# Editing an antibody Fv against a Knr4/Smi1-like protein

The target was a Knr4/Smi1-like domain-containing protein from Acetivibrio.

Target sequence: MDYKEQILKLIQDYGEEDDFTGVSNSANILKVEEMLGLKLPKSYKWFIENYGHGGINGVEVYGISKADIPSCVRHTNNYRQYGLPVELVVIENCDEWLYCIDTGKMVDDECPIVRWDKNSKSTFLSFNNFYEYLYNRFNDNID

Starting Fv, with heavy (H:) and light (L:) chains each numbered sequentially: VH: QVQLQESGPGLVAPSQSLSITCTVSGFSISNAYINWVRQPPGKGLEWLGMIMPRDRTSYNSALKSRLSISKDNSKSQVFLKMNSLHTDDTARYYCARSKGRRMKYWGQGTTLTVSS VL: DIVLTQSPASLSASVGETVTITCRASGNIDAELAWYQQKQGKSPQLLVYYSSNLKDGVPSRFSGSGSGTQYSLKINSLQPEDFGSYYCQHYYTLPYTFGGGTKLEIK

The two are predicted to dock like this:
Amino acid sequence: MDYKEQILKLIQDYGEEDDFTGVSNSANILKVEEMLGLKLPKSYKWFIENYGHGGINGVEVYGISKADIPSCVRHTNNYRQYGLPVELVVIENCDEWLYCIDTGKMVDDECPIVRWDKNSKSTFLSFNNFYEYLYNRFNDNID
Amino acid sequence: QVQLQESGPGLVAPSQSLSITCTVSGFSISNAYINWVRQPPGKGLEWLGMIMPRDRTSYNSALKSRLSISKDNSKSQVFLKMNSLHTDDTARYYCARSKGRRMKYWGQGTTLTVSS
Amino acid sequence: DIVLTQSPASLSASVGETVTITCRASGNIDAELAWYQQKQGKSPQLLVYYSSNLKDGVPSRFSGSGSGTQYSLKINSLQPEDFGSYYCQHYYTLPYTFGGGTKLEIK
């Protein structure tokens, strides 16, 4: 089962105008990596290149918005001040926790996705990679 | 075409309960985030709460003991219920659909007057 | 809860002028802030989200900016249709809150 193909179908079936900020080029992604001091997984770079920042079904995934500082950089730098491990990249704010890419565990250009609890500051493995994360977040946020 | 329309009783007495219905079309509430916002006459906007998929809810901290938000997917309706009404609850009540946590689509609102 | 303080509460300006409305948050909201316009007797309308992203169809004379706790909405070359009330709202953490509003009157 190809999660990328299923993500594309969910966006086709449920997507609306303004759900995403839009395409971004490779130079902007290199800037994100420089600003974070981290290498990003191939799947997340694909998301930023094609969608920028946003989501469907009430989900909002950080990346490159139209603001001066990319949203994934802004939120990651913010939470680094509050104990976020330096290898984590913040990709979604779920109020009581964050979903993050764990770049410290990169294998074959992919990273697991973890939940970081804002209060306990504990980290929990949640998904094996970004495609699995994105598919499940989009698909499970439906009654 | 995304549309939201509020309907309610218009006039209620103090201490009674309010029920306002938000009827939607052009989208499914099964995957939507629906907010309730009110505006007293001549005053600003006040966020009341939100219902999310899987019946998750969140409420304004000062009002949450009196508020309940629910929905019926088959009727395309979201319900705001408020108990123990005061004259201060007189306001125009809006429902609004969020996109990425921003309130992009708004109903026209319905006026509630709480008066003896 | 995060409190948003808008200023000024009201202002008057002439067509063609530039005006700026400010919104100060009681804590960091990381640019997760929207601006709404409400014309007399109408529902609020989204203008700006994520601090500086214009909703499709909003005239480019509107611009939002800010970071941390300080945000602003700027209207260049004010037009007659721009009068009304303006509200900031954060969506950084629940509960969401609105600023107190700014009434813009055209001279």

Every structure and every change in binding described here came from computational prediction, and none was confirmed by measurement.

## Step 1: H:Gly100 and L:Leu94

Together, H:p.Gly100Ser and L:p.Leu94Ile were predicted to leave the stability of the complex about unchanged. In CDR-H3, serine packed against target Glu60, which glycine had only grazed. In CDR-L3, however, isoleucine lost the packing and backbone hydrogen bond that leucine had made with target Asp95. Gains and losses may have cancelled, and the parent sequence was kept.

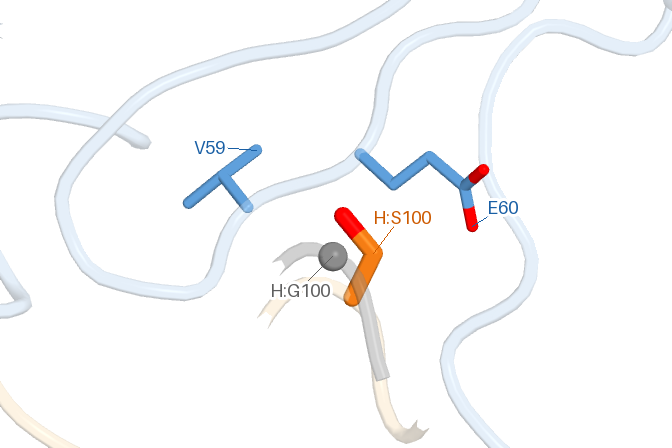
H:p.Gly100Ser beside target Val59 and Glu60, with the old side chain in gray, the new one in orange and target residues in blue. Here and below, any dashes link polar atoms that lie close in one sampled model; the text follows the consensus of the predictions, so the two can differ.

## Step 2: L:Tyr92

L:p.Tyr92Leu had no clear effect on predicted stability and was not adopted. The CDR-L3 tyrosine had hydrogen-bonded to Asn78 and Tyr79 on a target helix. Leucine, with no polar side-chain group, lost those bonds but kept the backbone bond to target Asn93. The main chain therefore seemed to matter more here than the hydroxyl.

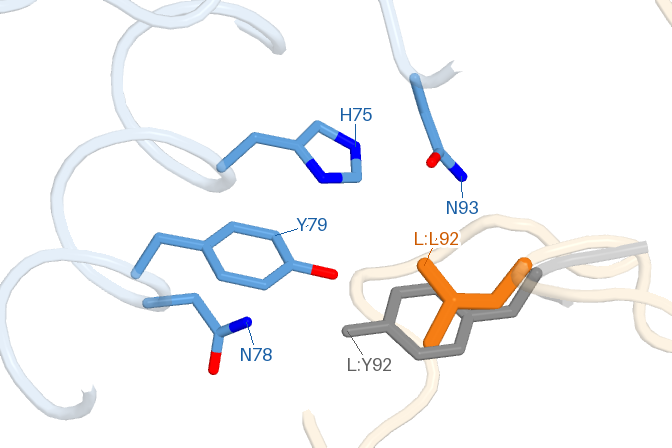
L:p.Tyr92Leu with target His75, Asn78, Tyr79 and Asn93.

## Step 3: H:Arg101

H:p.Arg101Pro was predicted to destabilize the complex strongly, so the parent sequence stayed. Arginine had formed a salt bridge from CDR-H3 to Glu60 in a target loop, whereas the variant could not be placed reliably on the target. Proline removes the positive charge and also restricts the backbone, and either could have been responsible.

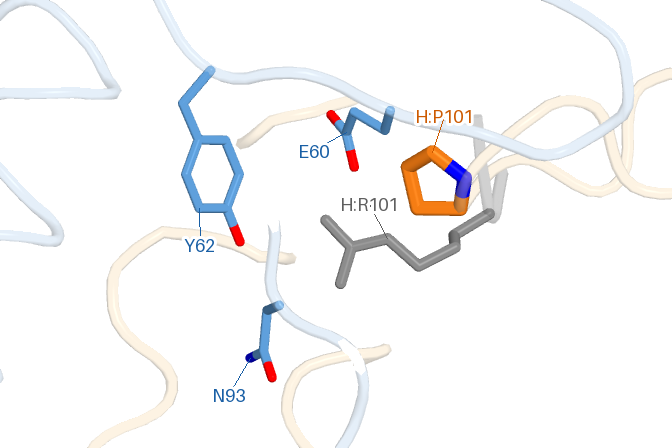
H:p.Arg101Pro with target Glu60, Tyr62 and Asn93.

## Step 4: H:Arg101

With H:p.Arg101Tyr, the prediction was again a large destabilization, and the edit was discarded. No dependable binding arrangement emerged. Tyrosine is bulky and leaves the backbone freer than proline does, but it cannot form a salt bridge to target Glu60. That pointed to the missing charge as the likely common cause.

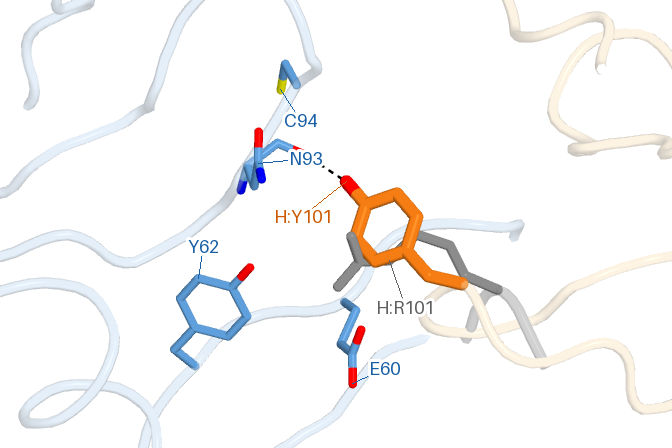
H:p.Arg101Tyr with target Glu60, Tyr62, Asn93 and Cys94.

## Step 5: H:Pro53 and L:Glu32

The pair H:p.Pro53Asn and L:p.Glu32Met was predicted to destabilize the complex severely and was dropped. The CDR-H2 proline had rested against target Asn141. The CDR-L1 glutamate had hydrogen-bonded to target Tyr62 and His75, despite lying near the like charge of target Glu60. Methionine is a poor substitute in such bonds, but the modelled placement was too uncertain to show which edit did the damage.

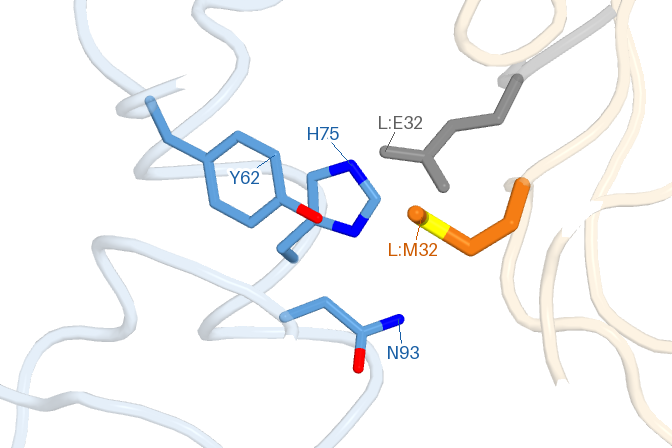
L:p.Glu32Met with target Tyr62, His75 and Asn93.

## Step 6: H:Asp55 and H:Arg101

Combining H:p.Asp55Asn with H:p.Arg101Ser was predicted to destabilize the complex greatly, leaving the parent sequence in place. H:Asp55 in CDR-H2 had made only glancing contact with target Asp143, while H:Arg101 had paired with target Glu60. The variant had no trustworthy modelled interface. Losing the arginine was the likelier cause, given steps 3 and 4, although the edits were not separated.

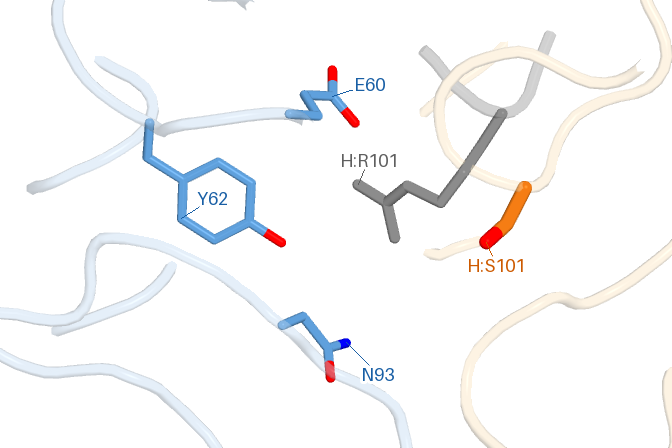
H:p.Arg101Ser with target Glu60, Tyr62 and Asn93.

## Step 7: H:Pro53 and L:Glu32

H:p.Pro53Thr with L:p.Glu32Leu was predicted to destabilize the complex, and neither edit was kept. Threonine packed against target Asn141 as proline had. Leucine still touched target His75 and removed the like-charge encounter with target Glu60, but it gave up the hydrogen bonds to target Tyr62 and His75. CDR-L3 also lost hydrogen bonds to target Asp95. As in step 5, the result was consistent with a need for a polar side chain at L:32, without proving it.

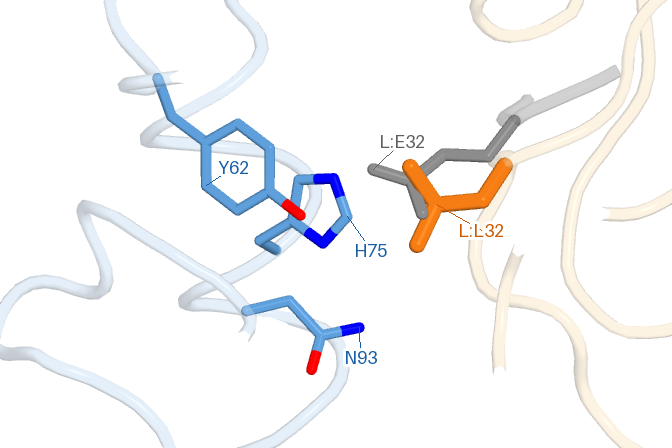
L:p.Glu32Leu with target Tyr62, His75 and Asn93.

## Step 8: H:Arg54 and L:Leu94

H:p.Arg54Lys and L:p.Leu94Arg were together predicted to stabilize the complex, and this variant became the parent sequence. In CDR-H2, arginine had hydrogen-bonded to the backbone of target Asp140. Lysine formed a salt bridge with that residue instead and preserved the backbone bond to target Asp143.

At L:94, arginine kept the packing against target Asp95 and replaced a backbone hydrogen bond with a salt bridge, something neither leucine nor isoleucine could offer. Both edits paired a positive charge with an aspartate, a plausible source of the gain, though their separate shares were unknown.

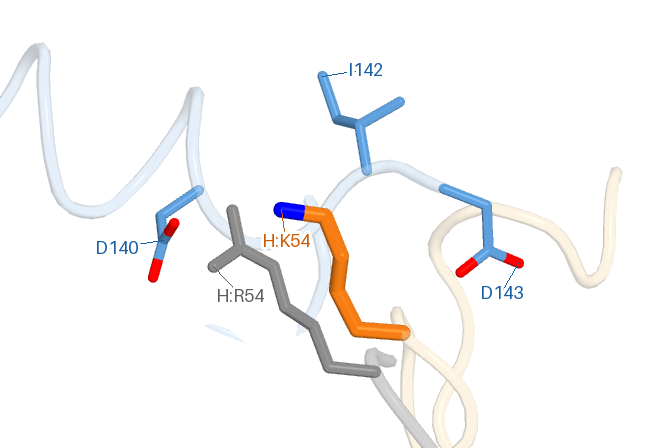
H:p.Arg54Lys with target Asp140, Ile142 and Asp143.

## Step 9: H:Asn31 and L:Tyr50

Predicted stability was essentially the same after H:p.Asn31Gln and L:p.Tyr50Ser, so the parent sequence was retained. In CDR-H1, the longer glutamine reached target Tyr14 and still lay against target Asn57, but lost the hydrogen bond to Asn57 and the contact with target Ile142. In CDR-L2, tyrosine had packed against target His53, Glu60 and His75 and hydrogen-bonded to Glu60, whereas serine hardly reached the target. Either these contacts were worth little or the edits offset each other.

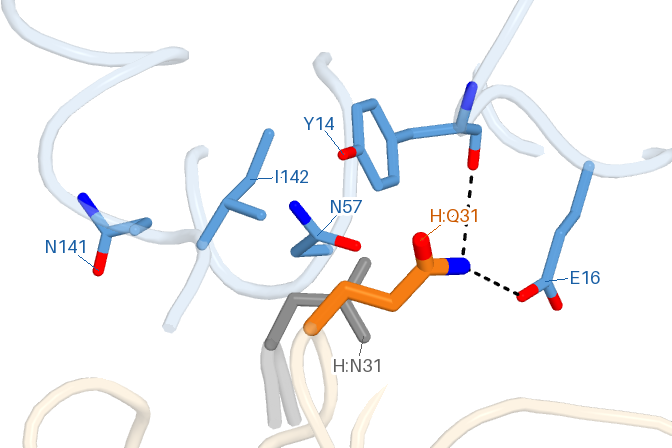
H:p.Asn31Gln with target Tyr14, Glu16, Asn57, Asn141 and Ile142.

## Step 10: H:Arg101 and L:Asn28

A large destabilization was predicted for H:p.Arg101Glu with L:p.Asn28Ile, and the pair was set aside. In this parent sequence, H:Arg101 had made a backbone hydrogen bond to target Glu60 and packed against target Asn93, while L:Asn28 in CDR-L1 only brushed target Tyr82. The variant settled into no convincing position. A negative charge near target Glu60 and Asp95 would be expected to repel them, although the light-chain edit may also have contributed.

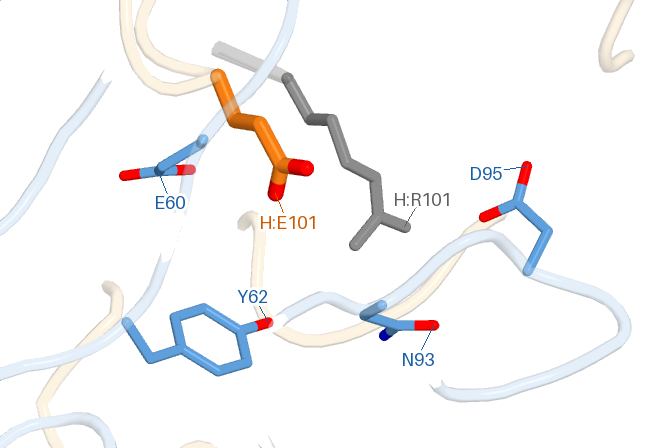
H:p.Arg101Glu with target Glu60, Tyr62, Asn93 and Asp95.

## Step 11: L:Tyr92

L:p.Tyr92Ile was predicted neither to stabilize nor to destabilize the complex appreciably, and it was not carried forward. Isoleucine lost the ring's packing against target Tyr79, kept the backbone bond to target Asn93 and added one to target Lys118. As with leucine, the position appeared to tolerate an aliphatic side chain while its backbone stayed engaged.

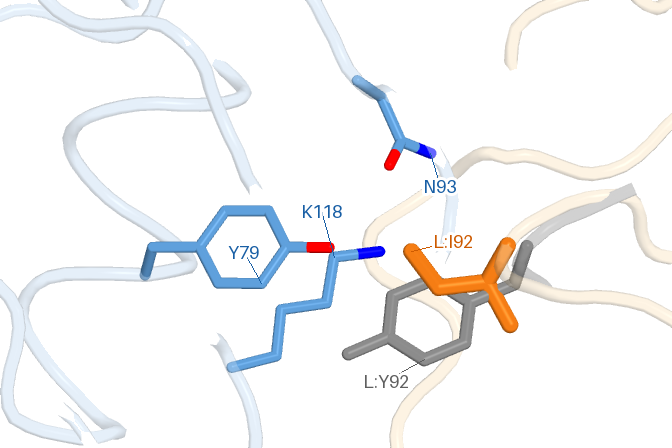
L:p.Tyr92Ile with target Tyr79, Asn93 and Lys118.

## Step 12: L:Tyr50

On its own, L:p.Tyr50Ala was predicted to stabilize the complex, and it joined the parent sequence. Alanine made no lasting contact with the target, giving up the tyrosine's interactions with target His53, Glu60 and His75. Elsewhere, L:Arg94 gained a backbone hydrogen bond to target Asp95, and H:Asn31 lost its packing against target Ile142.

These contacts did not readily explain the gain. Removing the ring may have let the Fv sit more comfortably. If so, any similar benefit from serine in step 9 could have been masked by the accompanying edit.

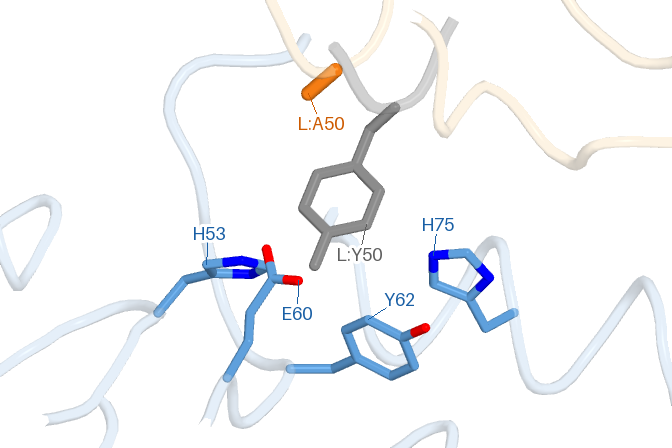
L:p.Tyr50Ala with target His53, Glu60, Tyr62 and His75.

## Step 13: H:Ser30 and H:Arg102

The edits H:p.Ser30Arg and H:p.Arg102Thr were predicted to destabilize the complex and were not retained. At H:30 in CDR-H1, arginine kept serine's packing and backbone-to-backbone hydrogen bond with target Asp143, but added no salt bridge. At H:102 in CDR-H3, a marginal contact with target Asp18 disappeared. Such small changes left the result largely unexplained, though extra bulk at H:30 or lost long-range attraction at H:102 were possibilities.

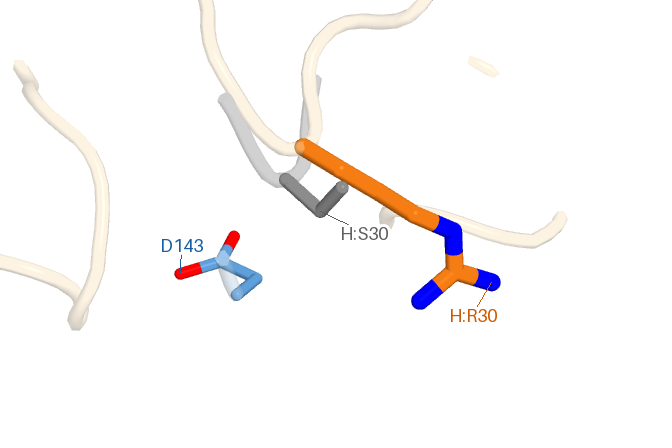
H:p.Ser30Arg with target Asp143.

## Step 14: H:Arg102 and L:Asn53

For H:p.Arg102Asp with L:p.Asn53Lys, the prediction was a sharp destabilization, so the parent sequence stood. H:Arg102 had only skimmed target Asp18, and L:Asn53 in CDR-L2 lay at the edge of target Ser65, Lys66 and Ala67. The variant could not be positioned with confidence. Each edit plausibly brought like charges together, aspartate near target Asp18 and lysine near target Lys66, so neither could be singled out.

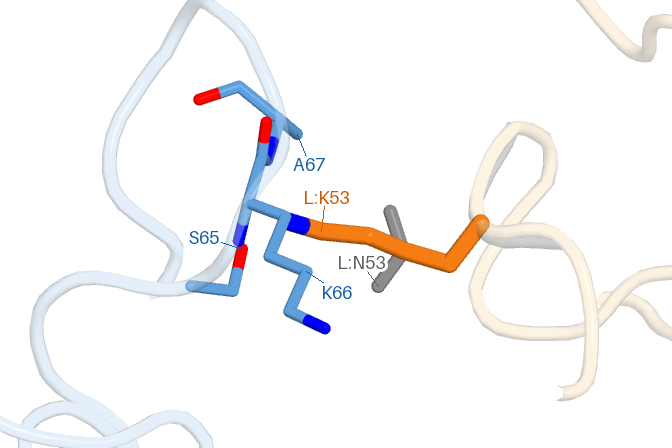
L:p.Asn53Lys, laid onto the earlier design's pose, with target Ser65, Lys66 and Ala67.

## Step 15: H:Ser30

H:p.Ser30Tyr was predicted to destabilize the complex markedly and was discarded. Tyrosine packed against target Ile142 and Asp143 but lost serine's backbone-to-backbone bond with Asp143. H:Lys54 lost its backbone bond to the same residue, and H:Asn31 no longer packed against target Asn57. The rigid ring seemed to disturb the fit around the end of the target chain, where the more flexible arginine had at least preserved the backbone bond.

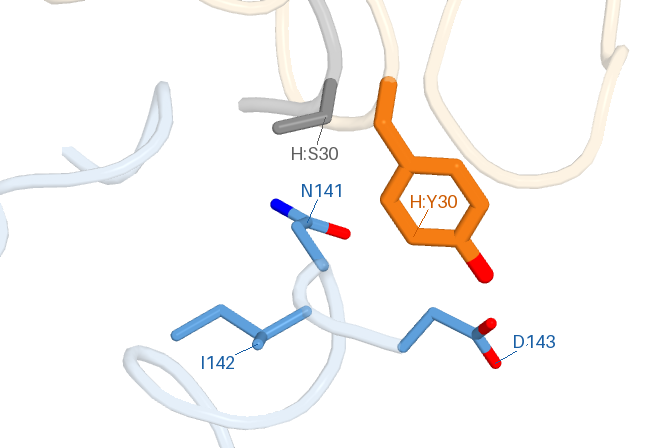
H:p.Ser30Tyr with target Asn141, Ile142 and Asp143.

## Step 16: H:Pro53 and L:Tyr92

H:p.Pro53Thr and L:p.Tyr92Leu were jointly predicted to stabilize the complex, and both entered the parent sequence. Proline had simply packed against target Asn141 and Ile142, whereas threonine, which carries a hydroxyl, hydrogen-bonded to the side chain and backbone of Asn141. Leucine lost the contacts with target Tyr79 but held the backbone bond to target Asn93. Meanwhile, H:Arg101 switched its salt bridge from target Glu60 to Asp95.

Leucine had been neutral in step 2, making threonine the more plausible contributor, but neither was tested alone in this parent sequence. In step 7, threonine had accompanied the loss of L:Glu32 and had not formed these bonds, so its value probably depended on context.

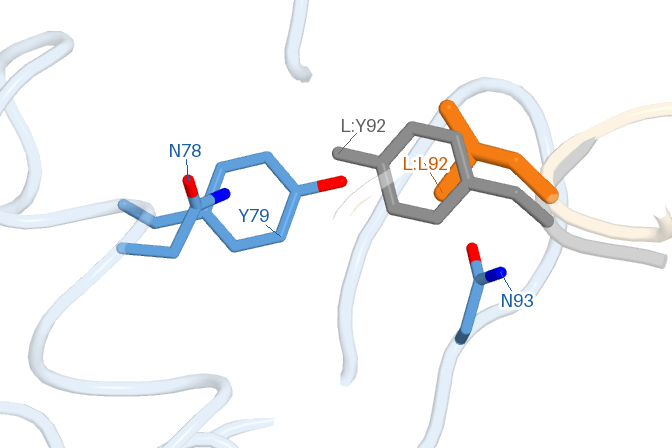
L:p.Tyr92Leu with target Asn78, Tyr79 and Asn93.

## The resulting design

The best design carried H:p.Pro53Thr, H:p.Arg54Lys, L:p.Tyr50Ala, L:p.Tyr92Leu and L:p.Leu94Arg. Its complex was predicted to be far more stable than the starting one, with a confidently modelled interface.

Final sequence: VH: QVQLQESGPGLVAPSQSLSITCTVSGFSISNAYINWVRQPPGKGLEWLGMIMTKDRTSYNSALKSRLSISKDNSKSQVFLKMNSLHTDDTARYYCARSKGRRMKYWGQGTTLTVSS VL: DIVLTQSPASLSASVGETVTITCRASGNIDAELAWYQQKQGKSPQLLVYASSNLKDGVPSRFSGSGSGTQYSLKINSLQPEDFGSYYCQHYLTRPYTFGGGTKLEIK

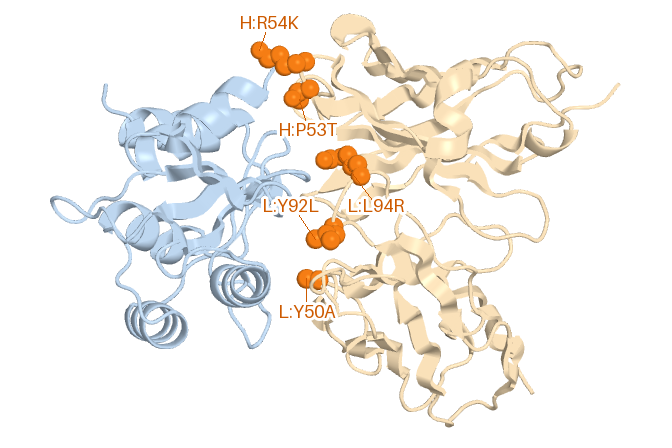
The whole final complex, with the target in pale blue, the binder in pale orange and side chains that differ from the start as orange spheres.

## What this target wants from a binder

The predictions favored positive side chains facing the target's acidic loops. H:Arg101 had the clearest support, since every variant that replaced it fared far worse. In the final model, it and L:Arg94 paired with target Asp95, and H:Arg102 paired with target Glu60. H:Arg97, H:Lys99 and H:Lys104, never edited, engaged the target patch of Glu16, Asp18 and Asp19.

Around target Asn141 and Asp143, the predictions favored compact polar residues, namely serine at H:30 and probably threonine at H:53. Backbone bonds from H:Ser30 and H:Lys54 to Asp143 were supported by the framework residues H:Lys71 and H:Asn73. On the light chain, the favored pattern was a hydrogen-bonding glutamate at L:32 near target Tyr62 and His75, a small alanine at L:50, and a backbone bond from L:92 to target Asn93, with latitude in that side chain.

The predictions argued against bulk at H:30 and against neutral or acidic residues at H:101. On the weaker evidence of paired edits, they also disfavored losing the positive charge at H:102 or making L:32 hydrophobic.